# Nanobody mutants against a Rotaria ABM domain-containing protein

The target was an ABM domain-containing protein from Rotaria.

Target sequence: MTESDIHYIVDIYIKLESVEKVRAMLLKIVQDSRNQDGCMEYELFENLNDQSNFMFIETWGNEAAFENHSQSDHIQQASLDINSYLAKATDIKRYKYLKIPSKQLNTRNKSRFCTLF

Starting nanobody, numbered sequentially along the chain: QVQLVESGGGLVQAGDSLTLSCAASGRTFSDYMMGWFRQHPGKEREFVASISRRGGSTYYADSVKGRFTISRDDVKNMVYLQMNSLKPEDTAVYYCAALQIEVSPERYSINIYWGQGTQVTVSS

Predicted structure:
């Protein structure tokens, strides 16, 4: 991943009684989106502490690629299909990757273990 | 915002055809995905058909595939639902819908604007 890439966290909240049927719809969004121009990463996650919550992690090469994705026919149709099952508004946050400075890489960042703080 | 007015409903016999129309007013009609939903007595509103902005893609519920055709005229700001081979189970109030997706770096929102509905009754 590069400094120019933009990372999106998309949280979606589904009515508990509808979670099972909606999961398949969300997985289809992943399948249909991964091959779109500018898509670097497109993954779906379930929140282990909140069964209503699914999260997409998306990486796009630029903001225009994300905007074209959001306006694509399959996303608009999926949005229409899922709308009645939403428990609350969808949330989108965008992030830039923060690279560890090369000086610190030489001394620390080859470890595979996390430090808890 | 957009206002939608459906027309063309009525009483027909099984096997007949009927065309529903939806007149849209407001800005930028061509930027909305348009759709038709229906509501059977005592039930939730269900998806029938949709058409993408500018008409590139259409989608249909399995129960109407092959019998119903959605179309749009962006010059006249009209959406149509051609219903062929009508069945008694097609009896419902039919609603026109416009989908607006707003995207910004901090927000993703979906607005659906509904018409008043038009009754379609299919007798056996």
């Amino acid at each position: 991943m590069t400094e120019s890439d933009i990372h999106y966290i998309v949280d979606i909240y589904i009515k508990l009684e509808s979670v099972e049927k909606v999961r398949a719809m969300l997985l289809k969004i992943v399948q249909d989106s991964r091959n779109q121009d500018g898509c670097m990463e497109y993954e779906l996650f379930e929140n282990l502490n909140d069964q209503s919550n699914f999260m997409f992690i998306e990486t796009w090469g630029n903001e225009a690629a994300f905007e074209n994705h959001s306006q694509s026919d399959h996303i608009q149709q999926a949005s229409l299909d899922i709308n009645s099952y939403l428990a609350k508004a969808t949330d989108i946050k965008r992030y830039k990757y923060l690279k560890i400075p090369s000086k610190q890489l030489n001394t620390r960042n080859k470890s595979r273990f996390c430090t808890l703080f | 915002q957009v206002q939608l007015v459906e027309s063309g409903g009525g009483l027909v016999q099984a096997g007949d055809s009927l065309t529903l129309s939806c007149a849209a007013s407001g800005r930028t009609f061509s930027d909305y995905m348009m759709g038709w939903f229906r509501q059977h007595p005592g039930k939730e509103r269900e998806f029938v058909a949709s058409i993408s902005r500018r008409g590139g893609s259409t989608y249909y519920a399995d129960s109407v595939k092959g019998r119903f055709t959605i179309s749009r005229d962006d010059v006249k700001n009209m959406v149509y639902l051609q219903m062929n081979s009508l069945k008694p189970e097609d009896t419902a109030v039919y609603y026109c819908a416009a989908l607006q997706i707003e995207v910004s770096p901090e927000r993703y929102s979906i607005n659906i604007y509904w018409g008043q509905g038009t009754q379609v009754t299919v007798s056996s």

All structures and binding outcomes described here came from computation, and none was measured.

## Serine 57 to threonine, isoleucine 101 to tyrosine

Replacing serine 57 with threonine and isoleucine 101 with tyrosine lowered predicted affinity relative to the starting nanobody, which remained the template (the best design so far). In CDR2, Thr57 kept serine's hydrogen bond to target Asp73. In CDR3, Ile101 had rested on target Gln76, whereas the larger Tyr101 also reached Ser70, Gln71 and Ile75. Binder Tyr108 lost its hydrogen bond to target Ser79, possibly because the ring shifted the loop.

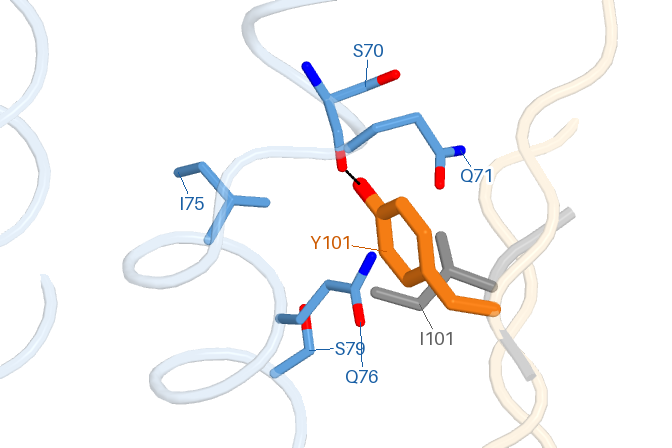
Isoleucine 101 to tyrosine, with the old side chain gray, the new one orange, and target Ser70, Gln71, Ile75, Gln76 and Ser79 blue. Here and below, any dashes link polar atoms that lie close in one sampled model; the discussion ignores those that don't recur across predictions.

## Glycine 56 to leucine, tyrosine 59 to histidine

Changing glycine 56 to leucine and tyrosine 59 to histidine was predicted to diminish binding. His59 lay against target Gln77 as tyrosine had, but Leu56 made no lasting contact where glycine had grazed target Asp73. Binder Ser52 and Ser57 also stopped packing on Asp73, so a disturbed CDR2 may have outweighed contacts gained elsewhere.

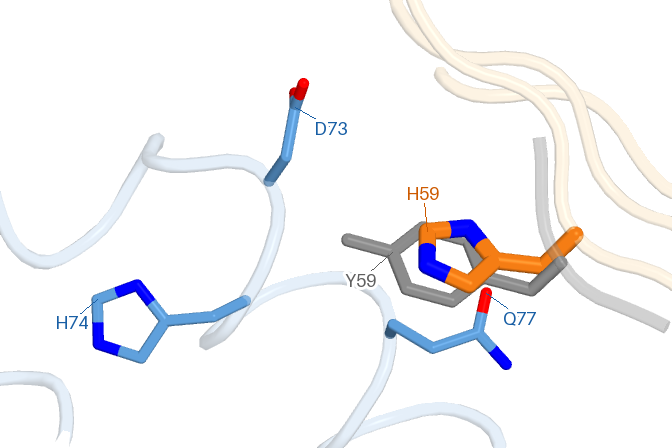
Tyrosine 59 to histidine, beside target Asp73, His74 and Gln77.

## Methionine 33 to phenylalanine, tyrosine 59 to lysine

Predicted affinity was higher with methionine 33 changed to phenylalanine and tyrosine 59 to lysine, and this mutant became the template. In CDR1, Met33 had touched target Gln76 and Gln77, and Phe33 extended this to Asp73 and Leu80. Lys59 retained the contact with target Gln77. A broad, rigid ring plausibly covered this helical surface better, although neither replacement was tested alone.

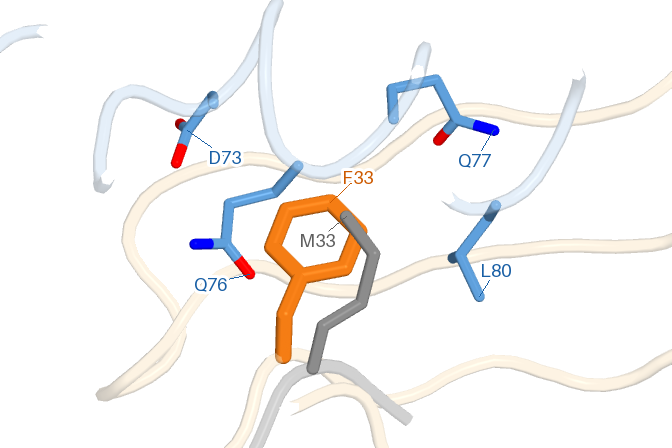
Methionine 33 to phenylalanine, with target Asp73, Gln76, Gln77 and Leu80.

## Serine 52 to alanine, isoleucine 112 to leucine

Serine 52 to alanine, combined with isoleucine 112 to leucine, left predicted affinity about the same, and neither was kept. Like serine, Ala52 only brushed target Asp73, suggesting that the hydroxyl contributed little. In CDR3, Leu112 kept isoleucine's contact with target Asn83 but not with Leu80.

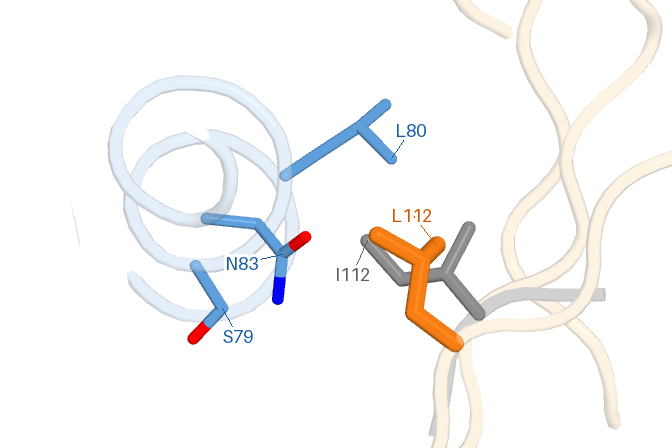
Isoleucine 112 to leucine, near target Ser79, Leu80 and Asn83.

## Isoleucine 101 to proline, isoleucine 110 to valine

The mutant carrying isoleucine 101 to proline and isoleucine 110 to valine had much lower predicted affinity. Ile101 had packed against target Ser70 and Gln76 and formed a backbone hydrogen bond to Gln71. Pro101 touched Gln71 and Gln76 but lost that bond, perhaps because proline restricts the backbone and lacks an amide hydrogen. Val110, like isoleucine, scarcely met target Ser79. Binder Ser57 also lost its hydrogen bond to target Asp73.

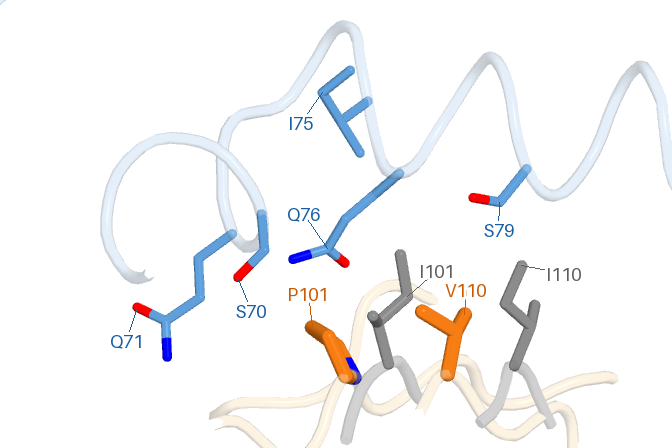
Isoleucine 101 to proline and isoleucine 110 to valine, with target Ser70, Gln71, Ile75, Gln76 and Ser79.

## Valine 103 to glycine

Valine 103 to glycine was predicted to diminish binding. This CDR3 valine had sat against target Phe66 and Glu67, while glycine held no stable contact. Binder Tyr108 gained a hydrogen bond to target Glu63 but left Ile92, and binder Ile101 lost its backbone bond to target Gln71. Removing the side chain probably both uncovered a hydrophobic patch and loosened the loop.

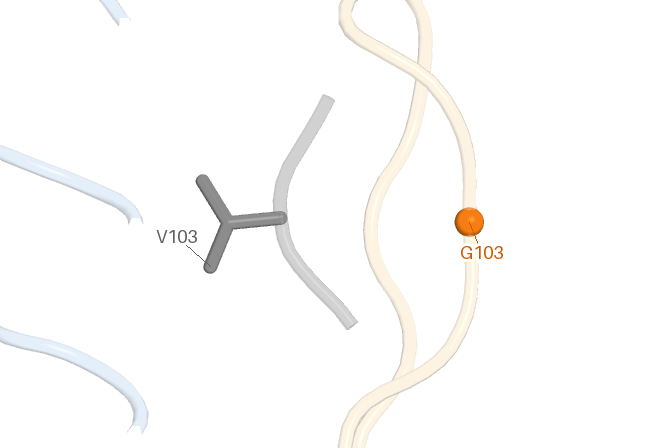
Valine 103 to glycine, with the old binder laid onto the new pose and no target residue near enough to draw.

## Isoleucine 112 to arginine

Predicted affinity was far lower after isoleucine 112 was changed to arginine. Isoleucine had packed against target Leu80 and Asn83, but the mutant could not be placed reliably on the target. A long, charged side chain was presumably ill suited to sitting beside the nonpolar Leu80.

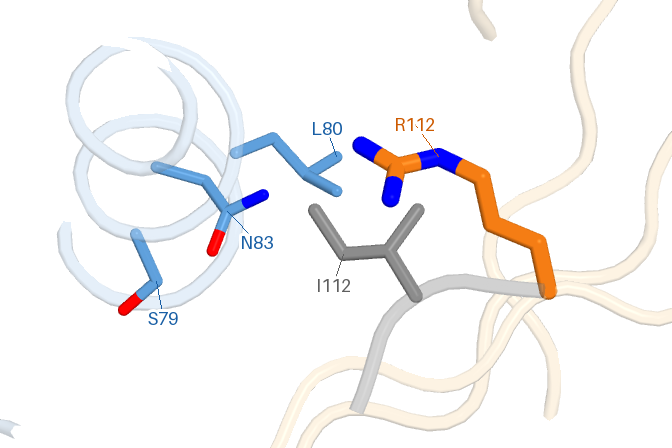
Isoleucine 112 to arginine, near target Ser79, Leu80 and Asn83.

## Isoleucine 101 to tyrosine

On its own, isoleucine 101 to tyrosine lowered predicted affinity. Tyr101 hydrogen-bonded to target Ser70 and packed against Ser70 and Gln71, but gave up isoleucine's Gln76 contact and backbone bond to Gln71. Binder Val103 also came away from target Phe66. The new hydrogen bond apparently did not compensate for a poorer loop fit.

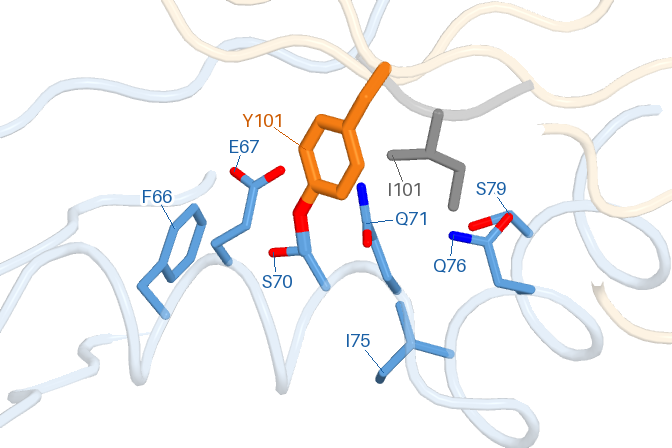
Isoleucine 101 to tyrosine, with target residues including Phe66, Ser70, Gln71 and Gln76.

## Leucine 99 to tyrosine

Leucine 99 to tyrosine was predicted to diminish binding sharply. This CDR3 leucine had lain against target Gln76, Ser79 and Leu80, and no dependable binding arrangement emerged with tyrosine. The ring may have been too bulky for the space against the helix.

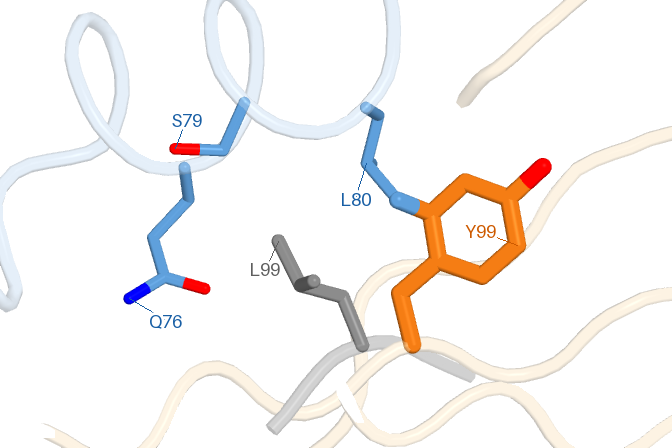
Leucine 99 to tyrosine, beside target Gln76, Ser79 and Leu80.

## Arginine 53 to asparagine, leucine 99 to lysine

With arginine 53 changed to asparagine and leucine 99 to lysine, predicted affinity was much lower. The modelled complex was too uncertain to assign contacts. Shortening CDR2's Arg53 could have removed its packing on target Gln71, and Lys99 could have brought a charge against target Leu80, but these effects were not separated.

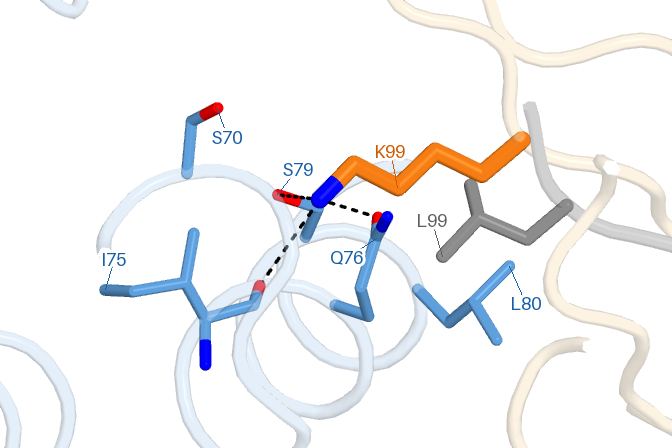
Leucine 99 to lysine, with target Ser70, Ile75, Gln76, Ser79 and Leu80.

## Phenylalanine 33 to isoleucine, isoleucine 101 to leucine

Phenylalanine 33 to isoleucine, together with isoleucine 101 to leucine, was predicted to diminish binding greatly. The mutant's position on the target was uncertain. Both original residues had touched target Gln76, so reshaping them together may have undermined the fit around it, even though both replacements were hydrophobic.

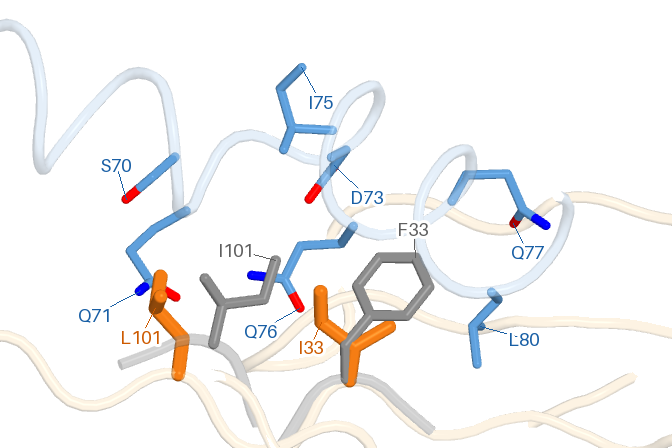
Phenylalanine 33 to isoleucine and isoleucine 101 to leucine, laid onto the earlier design's pose, with target residues including Ser70, Gln76, Gln77 and Leu80.

## Isoleucine 101 to phenylalanine

Predicted affinity was lower for isoleucine 101 to phenylalanine. Phe101 kept the contact with target Ser70 but lost both the Gln76 packing and the backbone bond to Gln71. Binder Tyr108 gained contacts with target Tyr8 and Arg94. The resemblance to the tyrosine result pointed to the ring, rather than the hydroxyl, as the difficulty.

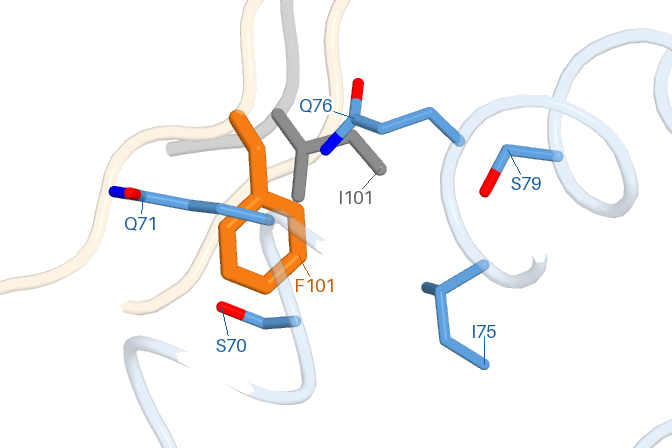
Isoleucine 101 to phenylalanine, near target Ser70, Gln71, Ile75, Gln76 and Ser79.

## Isoleucine 112 to valine

Isoleucine 112 to valine was predicted to boost binding and was carried into the template. Although smaller, valine still packed against target Leu80 and Asn83. In the binder's framework, Glu44 gained a salt bridge to target Lys21 and Trp114 a hydrogen bond to target Asn83, while binder Phe33 lost contact with target Asp73. The shorter side chain may have let the framework settle closer.

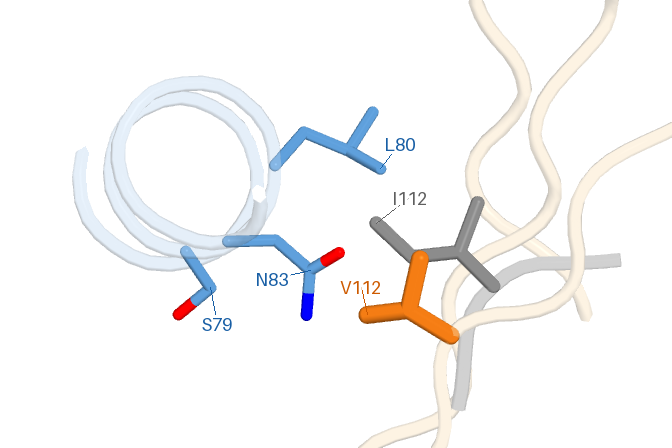
Isoleucine 112 to valine, beside target Ser79, Leu80 and Asn83.

## Isoleucine 101 to valine, proline 105 to methionine

Changing isoleucine 101 to valine and proline 105 to methionine gave lower predicted affinity. These CDR3 positions kept their backbone hydrogen bonds to target Gln71 and Arg94, respectively, and contacts were gained elsewhere. The contacts therefore did not explain the decline.

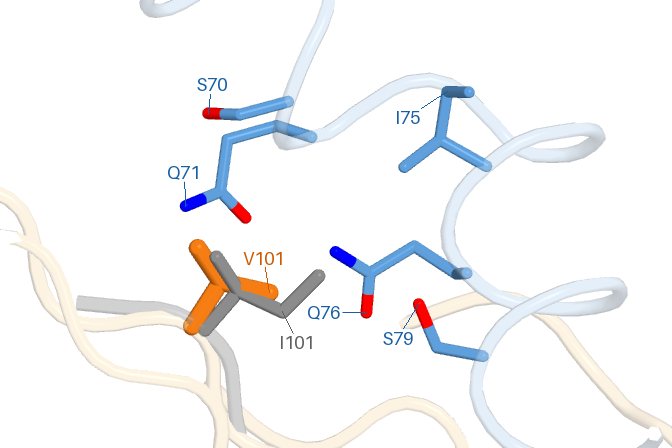
Isoleucine 101 to valine, with target Ser70, Gln71, Ile75, Gln76 and Ser79.

## Serine 52 to leucine

Serine 52 to leucine made predicted affinity far lower. Serine had only skimmed target Asp73, yet the mutant yielded no credible placement. Since alanine had been tolerated in a double mutant, limited room seemed a likelier cause than loss of the hydroxyl.

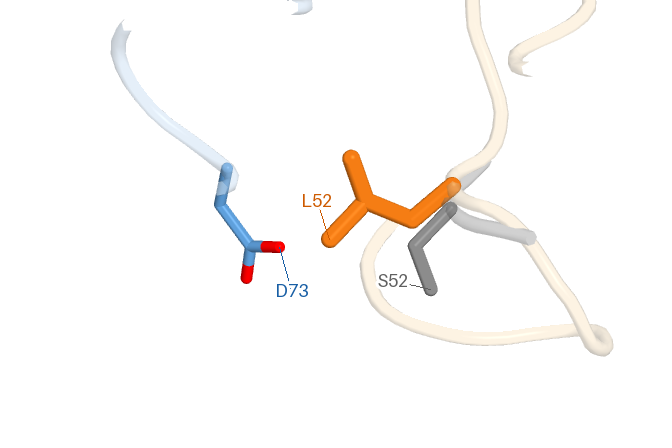
Serine 52 to leucine, next to target Asp73.

## Isoleucine 110 to leucine

Isoleucine 110 to leucine was predicted to diminish binding markedly. In this template, Ile110 packed against target Thr90, whereas leucine merely grazed Ser79 and Asn83. The two residues are isomers, so shape probably mattered, although this small contact change hardly explained so large a loss.

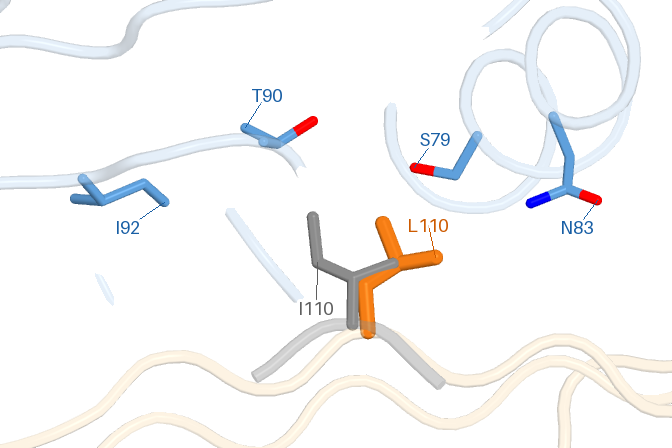
Isoleucine 110 to leucine, among target Ser79, Asn83, Thr90 and Ile92.

## Leucine 99 to valine

Predicted affinity was higher with leucine 99 changed to valine, and the mutant became the template. Val99 kept the contacts with target Gln76 and Leu80 and released Ser79. Binder Phe33 regained target Asp73, and binder Glu44 formed a hydrogen bond to target Tyr85. Together with the tyrosine and lysine mutants, this suggested a tight site suited to a compact nonpolar residue.

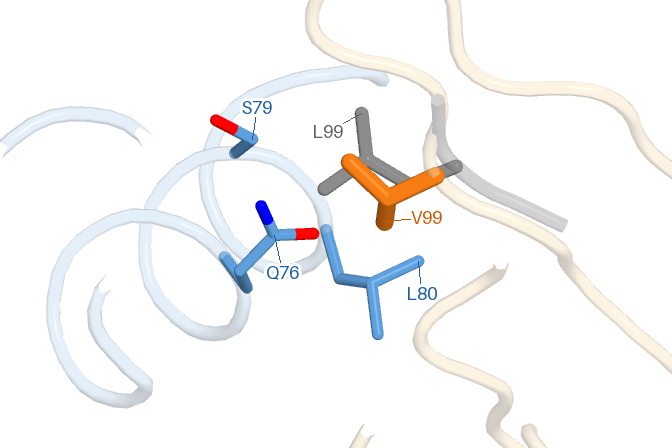
Leucine 99 to valine, beside target Gln76, Ser79 and Leu80.

## Serine 57 to threonine

Serine 57 to threonine left predicted affinity essentially unchanged and was not adopted. Serine had hydrogen-bonded to target Asp73, which threonine only lightly touched, suggesting that this bond contributed little.

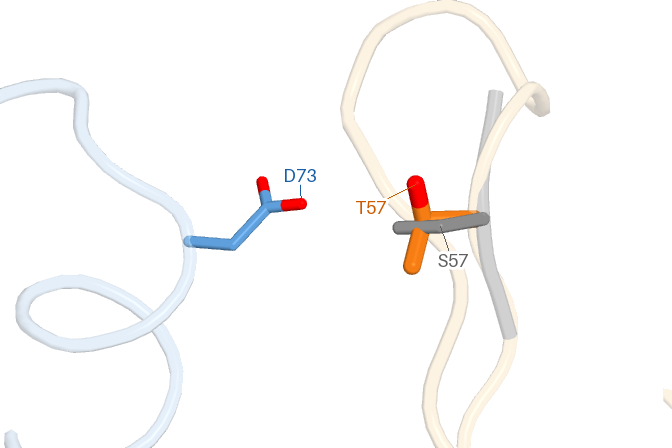
Serine 57 to threonine, next to target Asp73.

## The final design and the target's preferences

The best design combined methionine 33 to phenylalanine, tyrosine 59 to lysine, leucine 99 to valine and isoleucine 112 to valine. Its predicted affinity was far higher than that of the starting nanobody, and its interface was modelled with confidence.

Final sequence: QVQLVESGGGLVQAGDSLTLSCAASGRTFSDYFMGWFRQHPGKEREFVASISRRGGSTKYADSVKGRFTISRDDVKNMVYLQMNSLKPEDTAVYYCAAVQIEVSPERYSINVYWGQGTQVTVSS

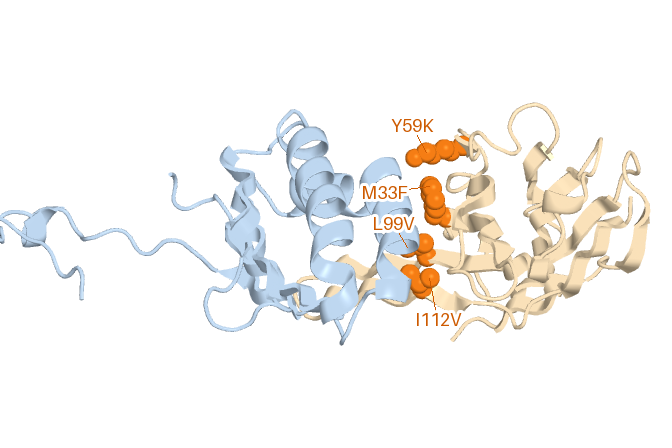
The final complex, with the target pale blue, the binder pale orange and side chains that differ from the start as orange spheres.

The predictions favored close nonpolar packing on the target's helical surface around Gln76, Gln77, Leu80 and Asn83. On the binder, this meant an aromatic ring at 33, introduced alongside Lys59, and compact valines at 99 and 112. They also favored keeping binder Ile101 against target Ser70 and Gln76, binder Val103 against target Phe66 and Glu67, and isoleucine at 110. Polar links completed the modelled interface, joining binder Glu44 to target Lys21 and Tyr85, and binder Ser50, Arg53 and Trp114 to target Gln77, Gln71 and Asn83, respectively.

The predictions disfavored aromatic rings at binder positions 99 and 101, leucine at 52 or 110, glycine at 103 and arginine at 112. Lysine at 99 and proline at 101 also fared poorly, though only in double mutants. Overall, they favored side chains that fitted the available space over those that simply reached more of the target.